A minibinder against a pentapeptide repeat protein

The starting design was a 67-residue minibinder set against the N-terminal stretch of a pentapeptide repeat-containing protein from Planktothrix sp.

Target sequence: MLTLIRTNLVEAKLEGADLLGANLQKANLRGANLKGADLSSANLIEADLSGADLRDTKFHSTTLRKANLKGADLSWSDLYQAFLEEAQFNNANLLNANLNNAKLEGTNFCGAIMPDGQKGKC

Starting binder: DITFDSDKGIRLDFDGATSLKEVKKDLKKAGVPDEDIKVLLKIVKFNKDRKITIYIDPDGEIKITLQ

Structure prediction before any mutation:
Amino acid sequence: MLTLIRTNLVEAKLEGADLLGANLQKANLRGANLKGADLSSANLIEADLSGADLRDTKFHSTTLRKANLKGADLSWSDLYQAFLEEAQFNNANLLNANLNNAKLEGTNFCGAIMPDGQKGKC
Amino acid sequence: DITFDSDKGIRLDFDGATSLKEVKKDLKKAGVPDEDIKVLLKIVKFNKDRKITIYIDPDGEIKITLQ
């Protein structure tokens, strides 16, 4: 298992990266390009993904508890069974994302574009 | 480049002049498993316009800094 706890990957070019099961707890991924990456089963607890390009990213069963996703582009991402408790999606783009069976207790969608295109409730 | 600090782990410093072959060699020497090297090489390859520091602590945890 790749362990990158608290790593600094600000604006990193990670398109298509295979990060399956990686431990990215508290990693700084602000503005990173993760388009098409596989983050399935990864640990992103308290990670900063604000402003990241997460289009087409796989998050199947990924742990994103308390992660910062403000302003991120998650359009077409797969968050099936993801753990999103207390994650912050303020102003994020979730258009066509898959949120089926995700855990959403305390998740903040204020201003987000939701999977159906409606605005997230504040 | 490899810098050893027995109490604080291994520091590897790379830039655009460092070949990927040399990066792979240094990561192997530092004891990084092959499956992790594959991912780290991709990060280095696509971010060579920046200075890259990889720190491996005594517990085997890896921290990357793109400067």

The binder's third strand ran alongside the target, making backbone hydrogen bonds through Ile62, Ile64 and Leu66 and resting their side chains on its nonpolar residues. The second helix lay over target Leu2, Leu14 and Ala17, and the following loop reached target Val10 and Lys13. All structures and outcomes here came from a structural model and are plausible but untested predictions. Each mutant was made from, and compared with, the best design so far, called the reference.

The first mutant changed Ile2 to Pro and Thr3 to Pro, in a binder loop with no lasting target contact. It scored above the starting design and became the reference. Neither proline engaged the target, so contacts did not explain the gain; proline restricts backbone motion and may have steadied this end of the binder.

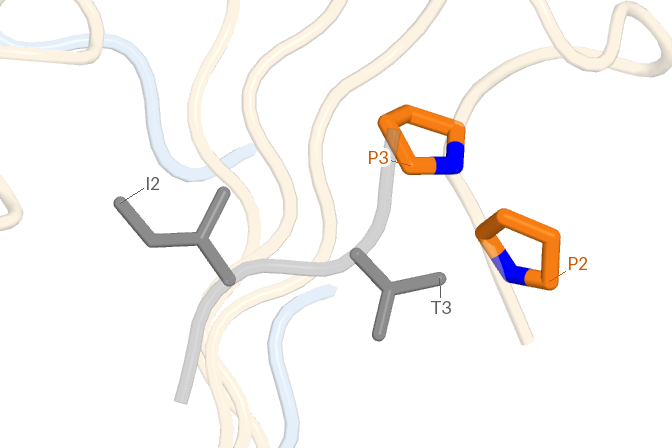
Ile2 to Pro and Thr3 to Pro, with the old binder overlaid on the new pose and no target residue near enough to draw; close-ups show old side chains gray, new ones orange and target residues blue. These views use one predicted model apiece and draw its polar contacts as dashes; only those that persist from model to model count as bonds in the text.

Next came Lys42 to Gln and Leu66 to Val. The lysine had hydrogen-bonded to the backbone of target Gly16 and touched Ala17, while the leucine had bonded to the Asn8 backbone and covered Leu9 and Ala12. This mutant scored below the reference and could not be placed reliably. Lost charge or a shorter nonpolar reach could have been responsible.

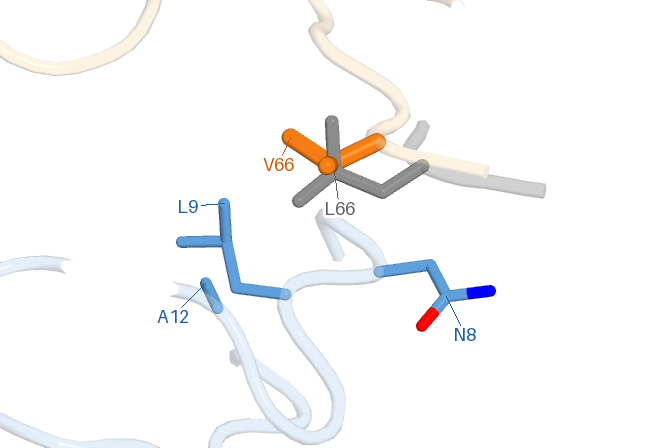
Leu66 to Val, with target Asn8, Leu9 and Ala12.

Asp36 to His altered a helix residue that had rested against target Leu2. The edit was expected to enhance affinity and was carried forward. Histidine kept that contact, reached Met1 and hydrogen-bonded to the Leu2 backbone. Its ring, which offers both a flat face and polar nitrogens, probably suited this greasy chain end better than a carboxylate did.

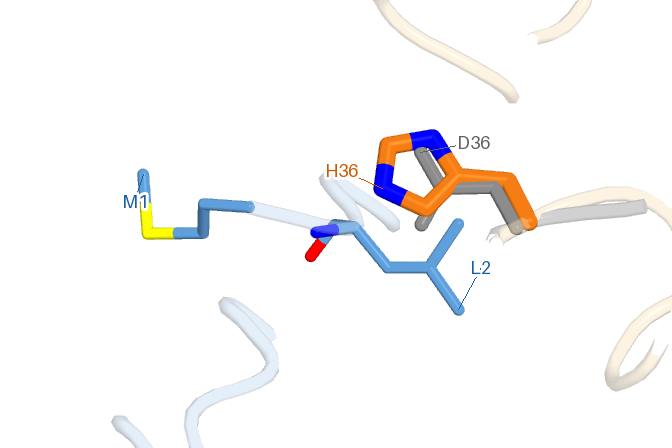
Asp36 to His, with target Met1 and Leu2.

Another helix mutant combined Ile43 to Asn with Phe46 to Leu. Ile43 had leaned on target Leu14, whereas Phe46 had only grazed Lys13. The pair scored far below the reference, and no dependable pose emerged. Putting an amide against a leucine was a plausible cause, although this mutant could not separate the edits.

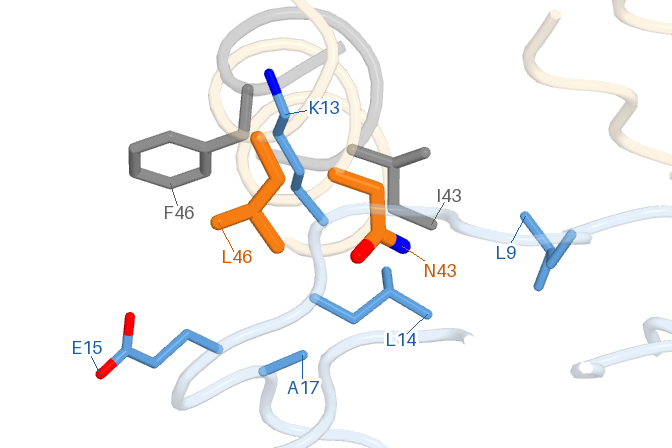
Ile43 to Asn and Phe46 to Leu, overlaid on the earlier pose, with target Leu9, Lys13, Leu14, Glu15 and Ala17.

Val39 to Thr replaced another helix residue lying against target Leu2. The mutant scored about level with the reference, so valine stayed. Threonine, similar in shape, preserved the contact and added a hydrogen bond to the target's Asp18 backbone. That bond may only have repaid the cost of taking a hydroxyl out of water.

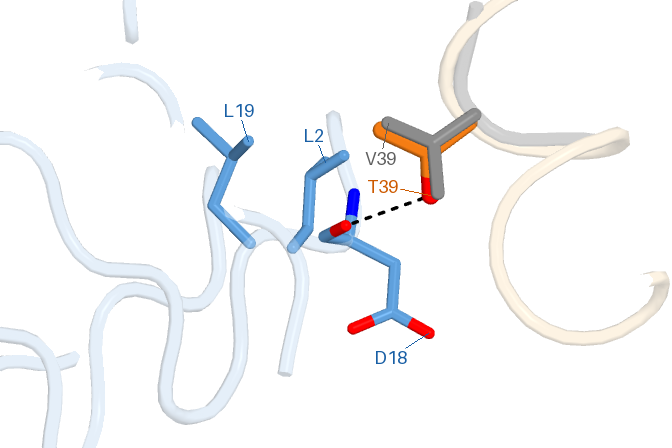
Val39 to Thr, with target Leu2, Asp18 and Leu19.

Asp49 to Trp was paired with Ile62 to Met. The loop aspartate had formed a salt bridge with target Lys13; the strand isoleucine had bonded to the Thr3 backbone and lain against Leu4. Together the edits were expected to reduce affinity greatly, and the binder's position became uncertain. Tryptophan cannot form a salt bridge, and methionine lacks the branching that favors a strand, so either may have contributed.

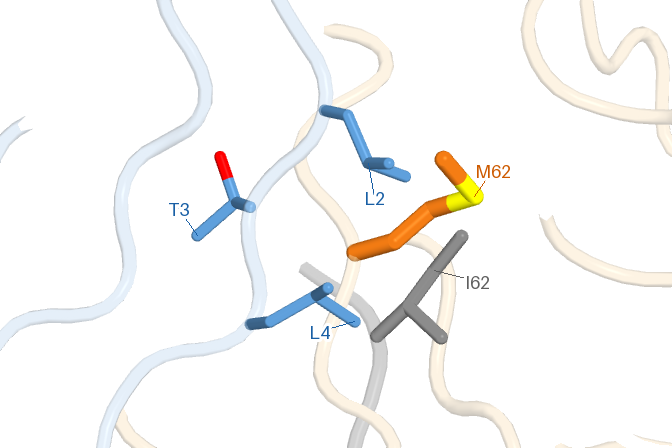
Ile62 to Met, with target Leu2, Thr3 and Leu4.

The next mutant carried Arg50 to Asn and Ile62 to Phe. Arg50 had hydrogen-bonded from the loop to the backbone of target Val10 and Glu11, and Ile62 had met Thr3 and Leu4. It scored far below the reference, without a trustworthy pose. Asparagine may have been too short, or the aromatic ring too bulky.

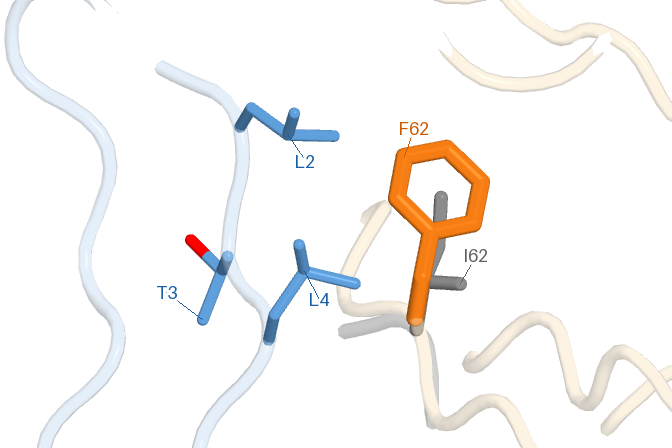
Ile62 to Phe, with target Leu2, Thr3 and Leu4.

Asn47 to Asp changed a helix residue that had touched target Lys13 and hydrogen-bonded to its backbone. A large reduction in affinity was predicted, and the model found no convincing placement. Aspartate matches asparagine in size, but its side chain cannot donate a hydrogen bond. The site probably needed that donor more than another negative charge near the lysine.

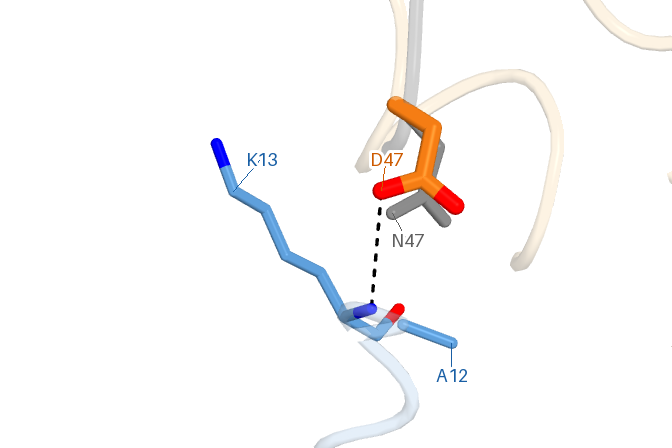
Asn47 to Asp, with target Ala12 and Lys13.

Val39 to Ala was tried with Ile64 to Phe. Val39 had contacted target Leu2, while Ile64, in mid-strand, had packed against Leu4 and Leu9 and made backbone hydrogen bonds to Thr7 and Asn8. The result scored far below the reference. Alanine merely brushed Leu2 and Asp18; phenylalanine kept Thr7 and Leu9 but lost Leu4 and the Asn8 bond. Too little bulk in the helix, too much in the strand, or both may have spoiled the fit.

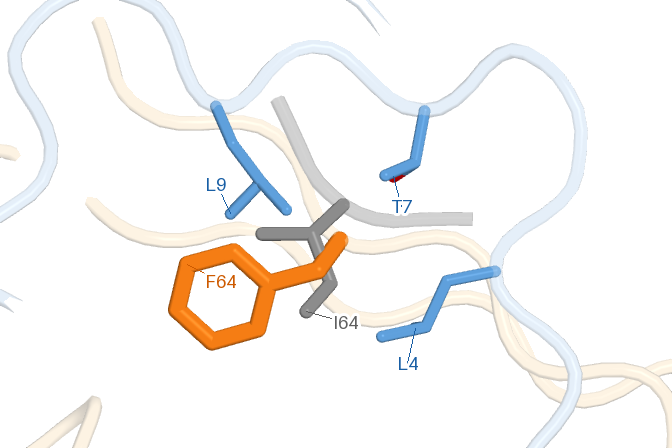
Ile64 to Phe, with target Leu4, Thr7 and Leu9.

Lys42 to Glu and Arg50 to Leu replaced basic residues that had bonded to the target backbone, the first at Gly16 beside Ala17, the second at Val10 and Glu11. Affinity was expected to fall sharply, and the pose was unresolved. Neither new side chain could donate a hydrogen bond, and the glutamate may also have been repelled by target Glu15 and Asp18.

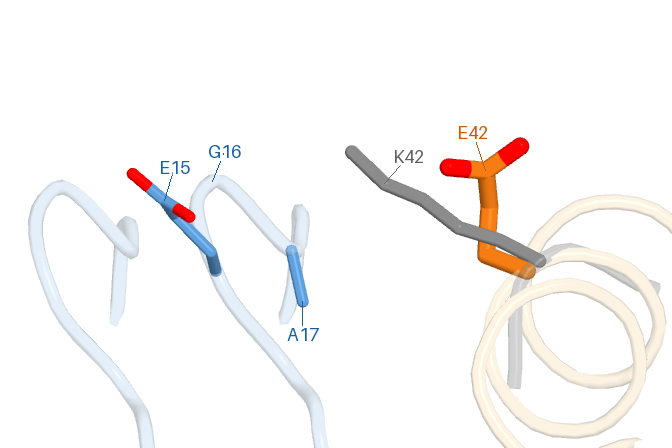
Lys42 to Glu, overlaid on the earlier pose, with target Glu15, Gly16 and Ala17.

Phe46 to Met accompanied Ile64 to Thr. Phe46 had skimmed target Lys13, and Ile64 had joined the backbone pairing while covering Leu4 and Leu9. This mutant also scored far below the reference, with no settled pose. A smaller, polar threonine would probably cover those leucines poorly, though the methionine's share was unknown.

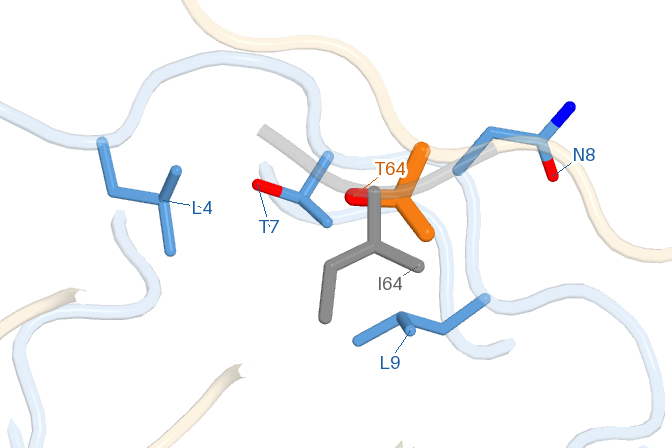
Ile64 to Thr, with target Leu4, Thr7, Asn8 and Leu9.

Leu66 to Phe enlarged the strand residue that had bonded to target Asn8 and rested on Leu9 and Ala12. It was expected to reduce affinity. The ring retained the nonpolar contacts, but the backbone bond to Asn8 disappeared, suggesting that the extra bulk had nudged the strand away.

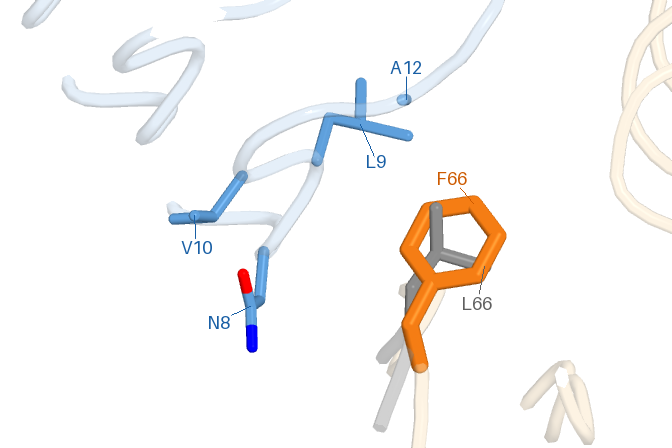
Leu66 to Phe, with target Asn8, Leu9, Val10 and Ala12.

Ile43 to Asn was then made alone, at the helix contact with target Leu14. It scored far below the reference and again left the placement in doubt. This edit therefore sufficed for a large loss without any change at binder position 46, probably because the leucine needed a nonpolar partner.

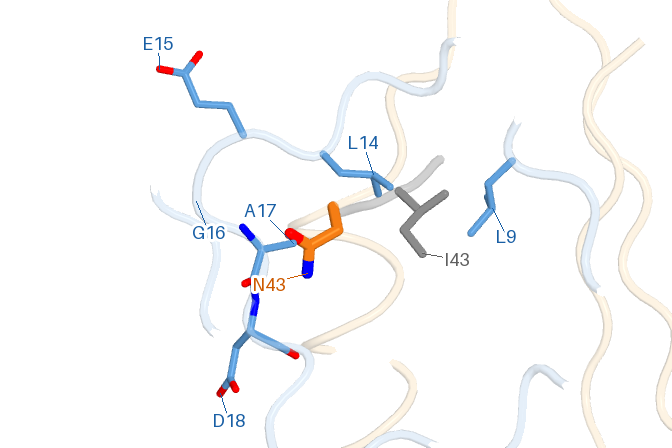
Ile43 to Asn, overlaid on the earlier pose, with target Leu9, Leu14, Glu15, Gly16, Ala17 and Asp18.

Ile62 to Asp put a charge where the strand had bonded to target Thr3 and packed against Leu4. The prediction was a steep reduction in affinity. Aspartate hardly reached either residue, and the backbone bond was gone. It is a poor strand former and costly to bury, so it probably undermined pairing and packing together.

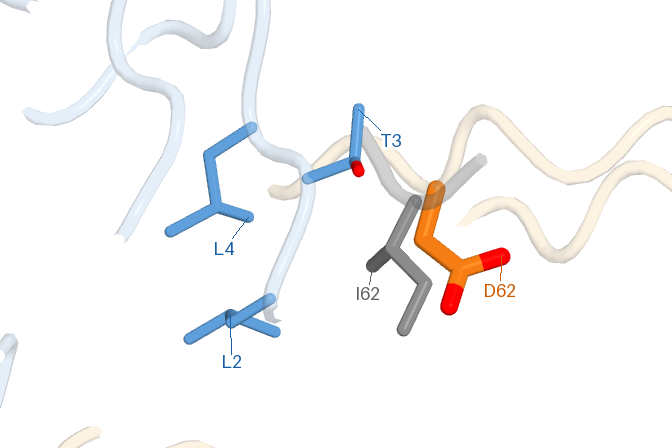
Ile62 to Asp, with target Leu2, Thr3 and Leu4.

Arg50 to Gly removed the loop side chain that had reached the backbone of target Val10 and Glu11. The mutant scored far below the reference. Glycine made no persistent target contact and may also have loosened the loop. Like asparagine and leucine earlier, it could not match arginine's long, charged donor group.

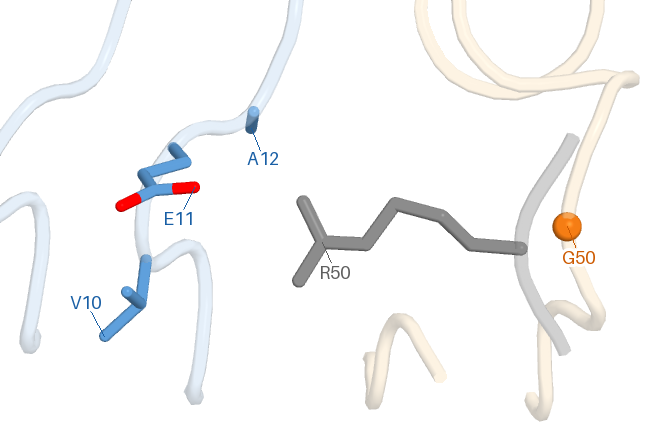
Arg50 to Gly, with target Val10, Glu11 and Ala12.

Lys24 to Arg was combined with Phe46 to Asp. Lys24, in the first helix, had made no steady contact, and Phe46 had only grazed target Lys13. The pair was expected to enhance affinity greatly and became the reference. Arg24 stayed clear of the target, Asp46 still only grazed Lys13, and binder Lys42 lost its bond to the Gly16 backbone, so contacts did not account for the gain. Attraction between the aspartate and Lys13 may have helped, but neither edit was tested alone.

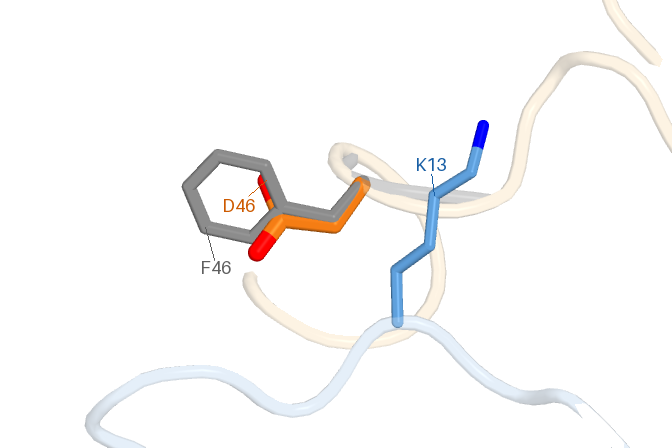
Phe46 to Asp, with target Lys13.

That mutant was the best overall, scoring far above the start with a confidently predicted interface. It carried Pro2, Pro3, Arg24, His36 and Asp46.

Final binder: DPPFDSDKGIRLDFDGATSLKEVRKDLKKAGVPDEHIKVLLKIVKDNKDRKITIYIDPDGEIKITLQ

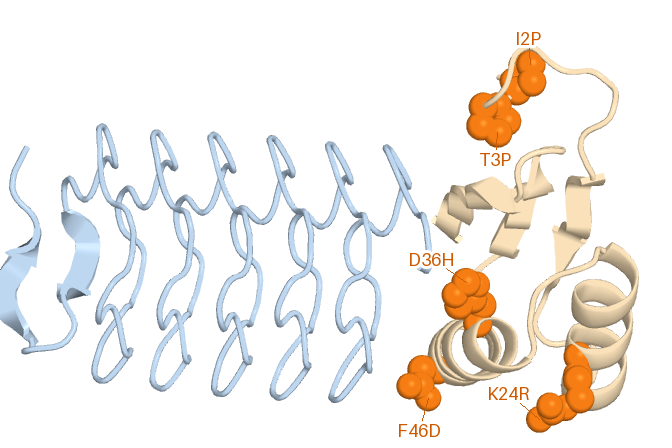
The final complex, with the target pale blue, the binder pale orange and the side chains that differ from the start as orange spheres.

The predictions favored a binder strand paired with the target backbone at Thr3, Thr7 and Asn8, using medium-sized aliphatic side chains (Ile62, Ile64 and Leu66) to cover target Leu4, Leu9 and Ala12. Charge at binder position 62 and an aromatic ring at 66 were disfavored, as were both paired mutants that altered 64. In the binder's helix, they favored nonpolar Ile43 against target Leu14, valine or threonine at 39 against Leu2, and histidine at 36 beside Met1 and Leu2.

Along the target's exposed backbone they favored hydrogen-bond donors: binder Asn47 at Lys13, Arg50 at Val10 and, on evidence from paired edits only, Lys42 near Glu15. Binder Asp49 kept its salt bridge to Lys13, and Asp46 was at least tolerated nearby. The main changes to avoid were polar groups at binder positions 43 and 62, extra bulk in the strand, and the loss of a donor facing the target backbone.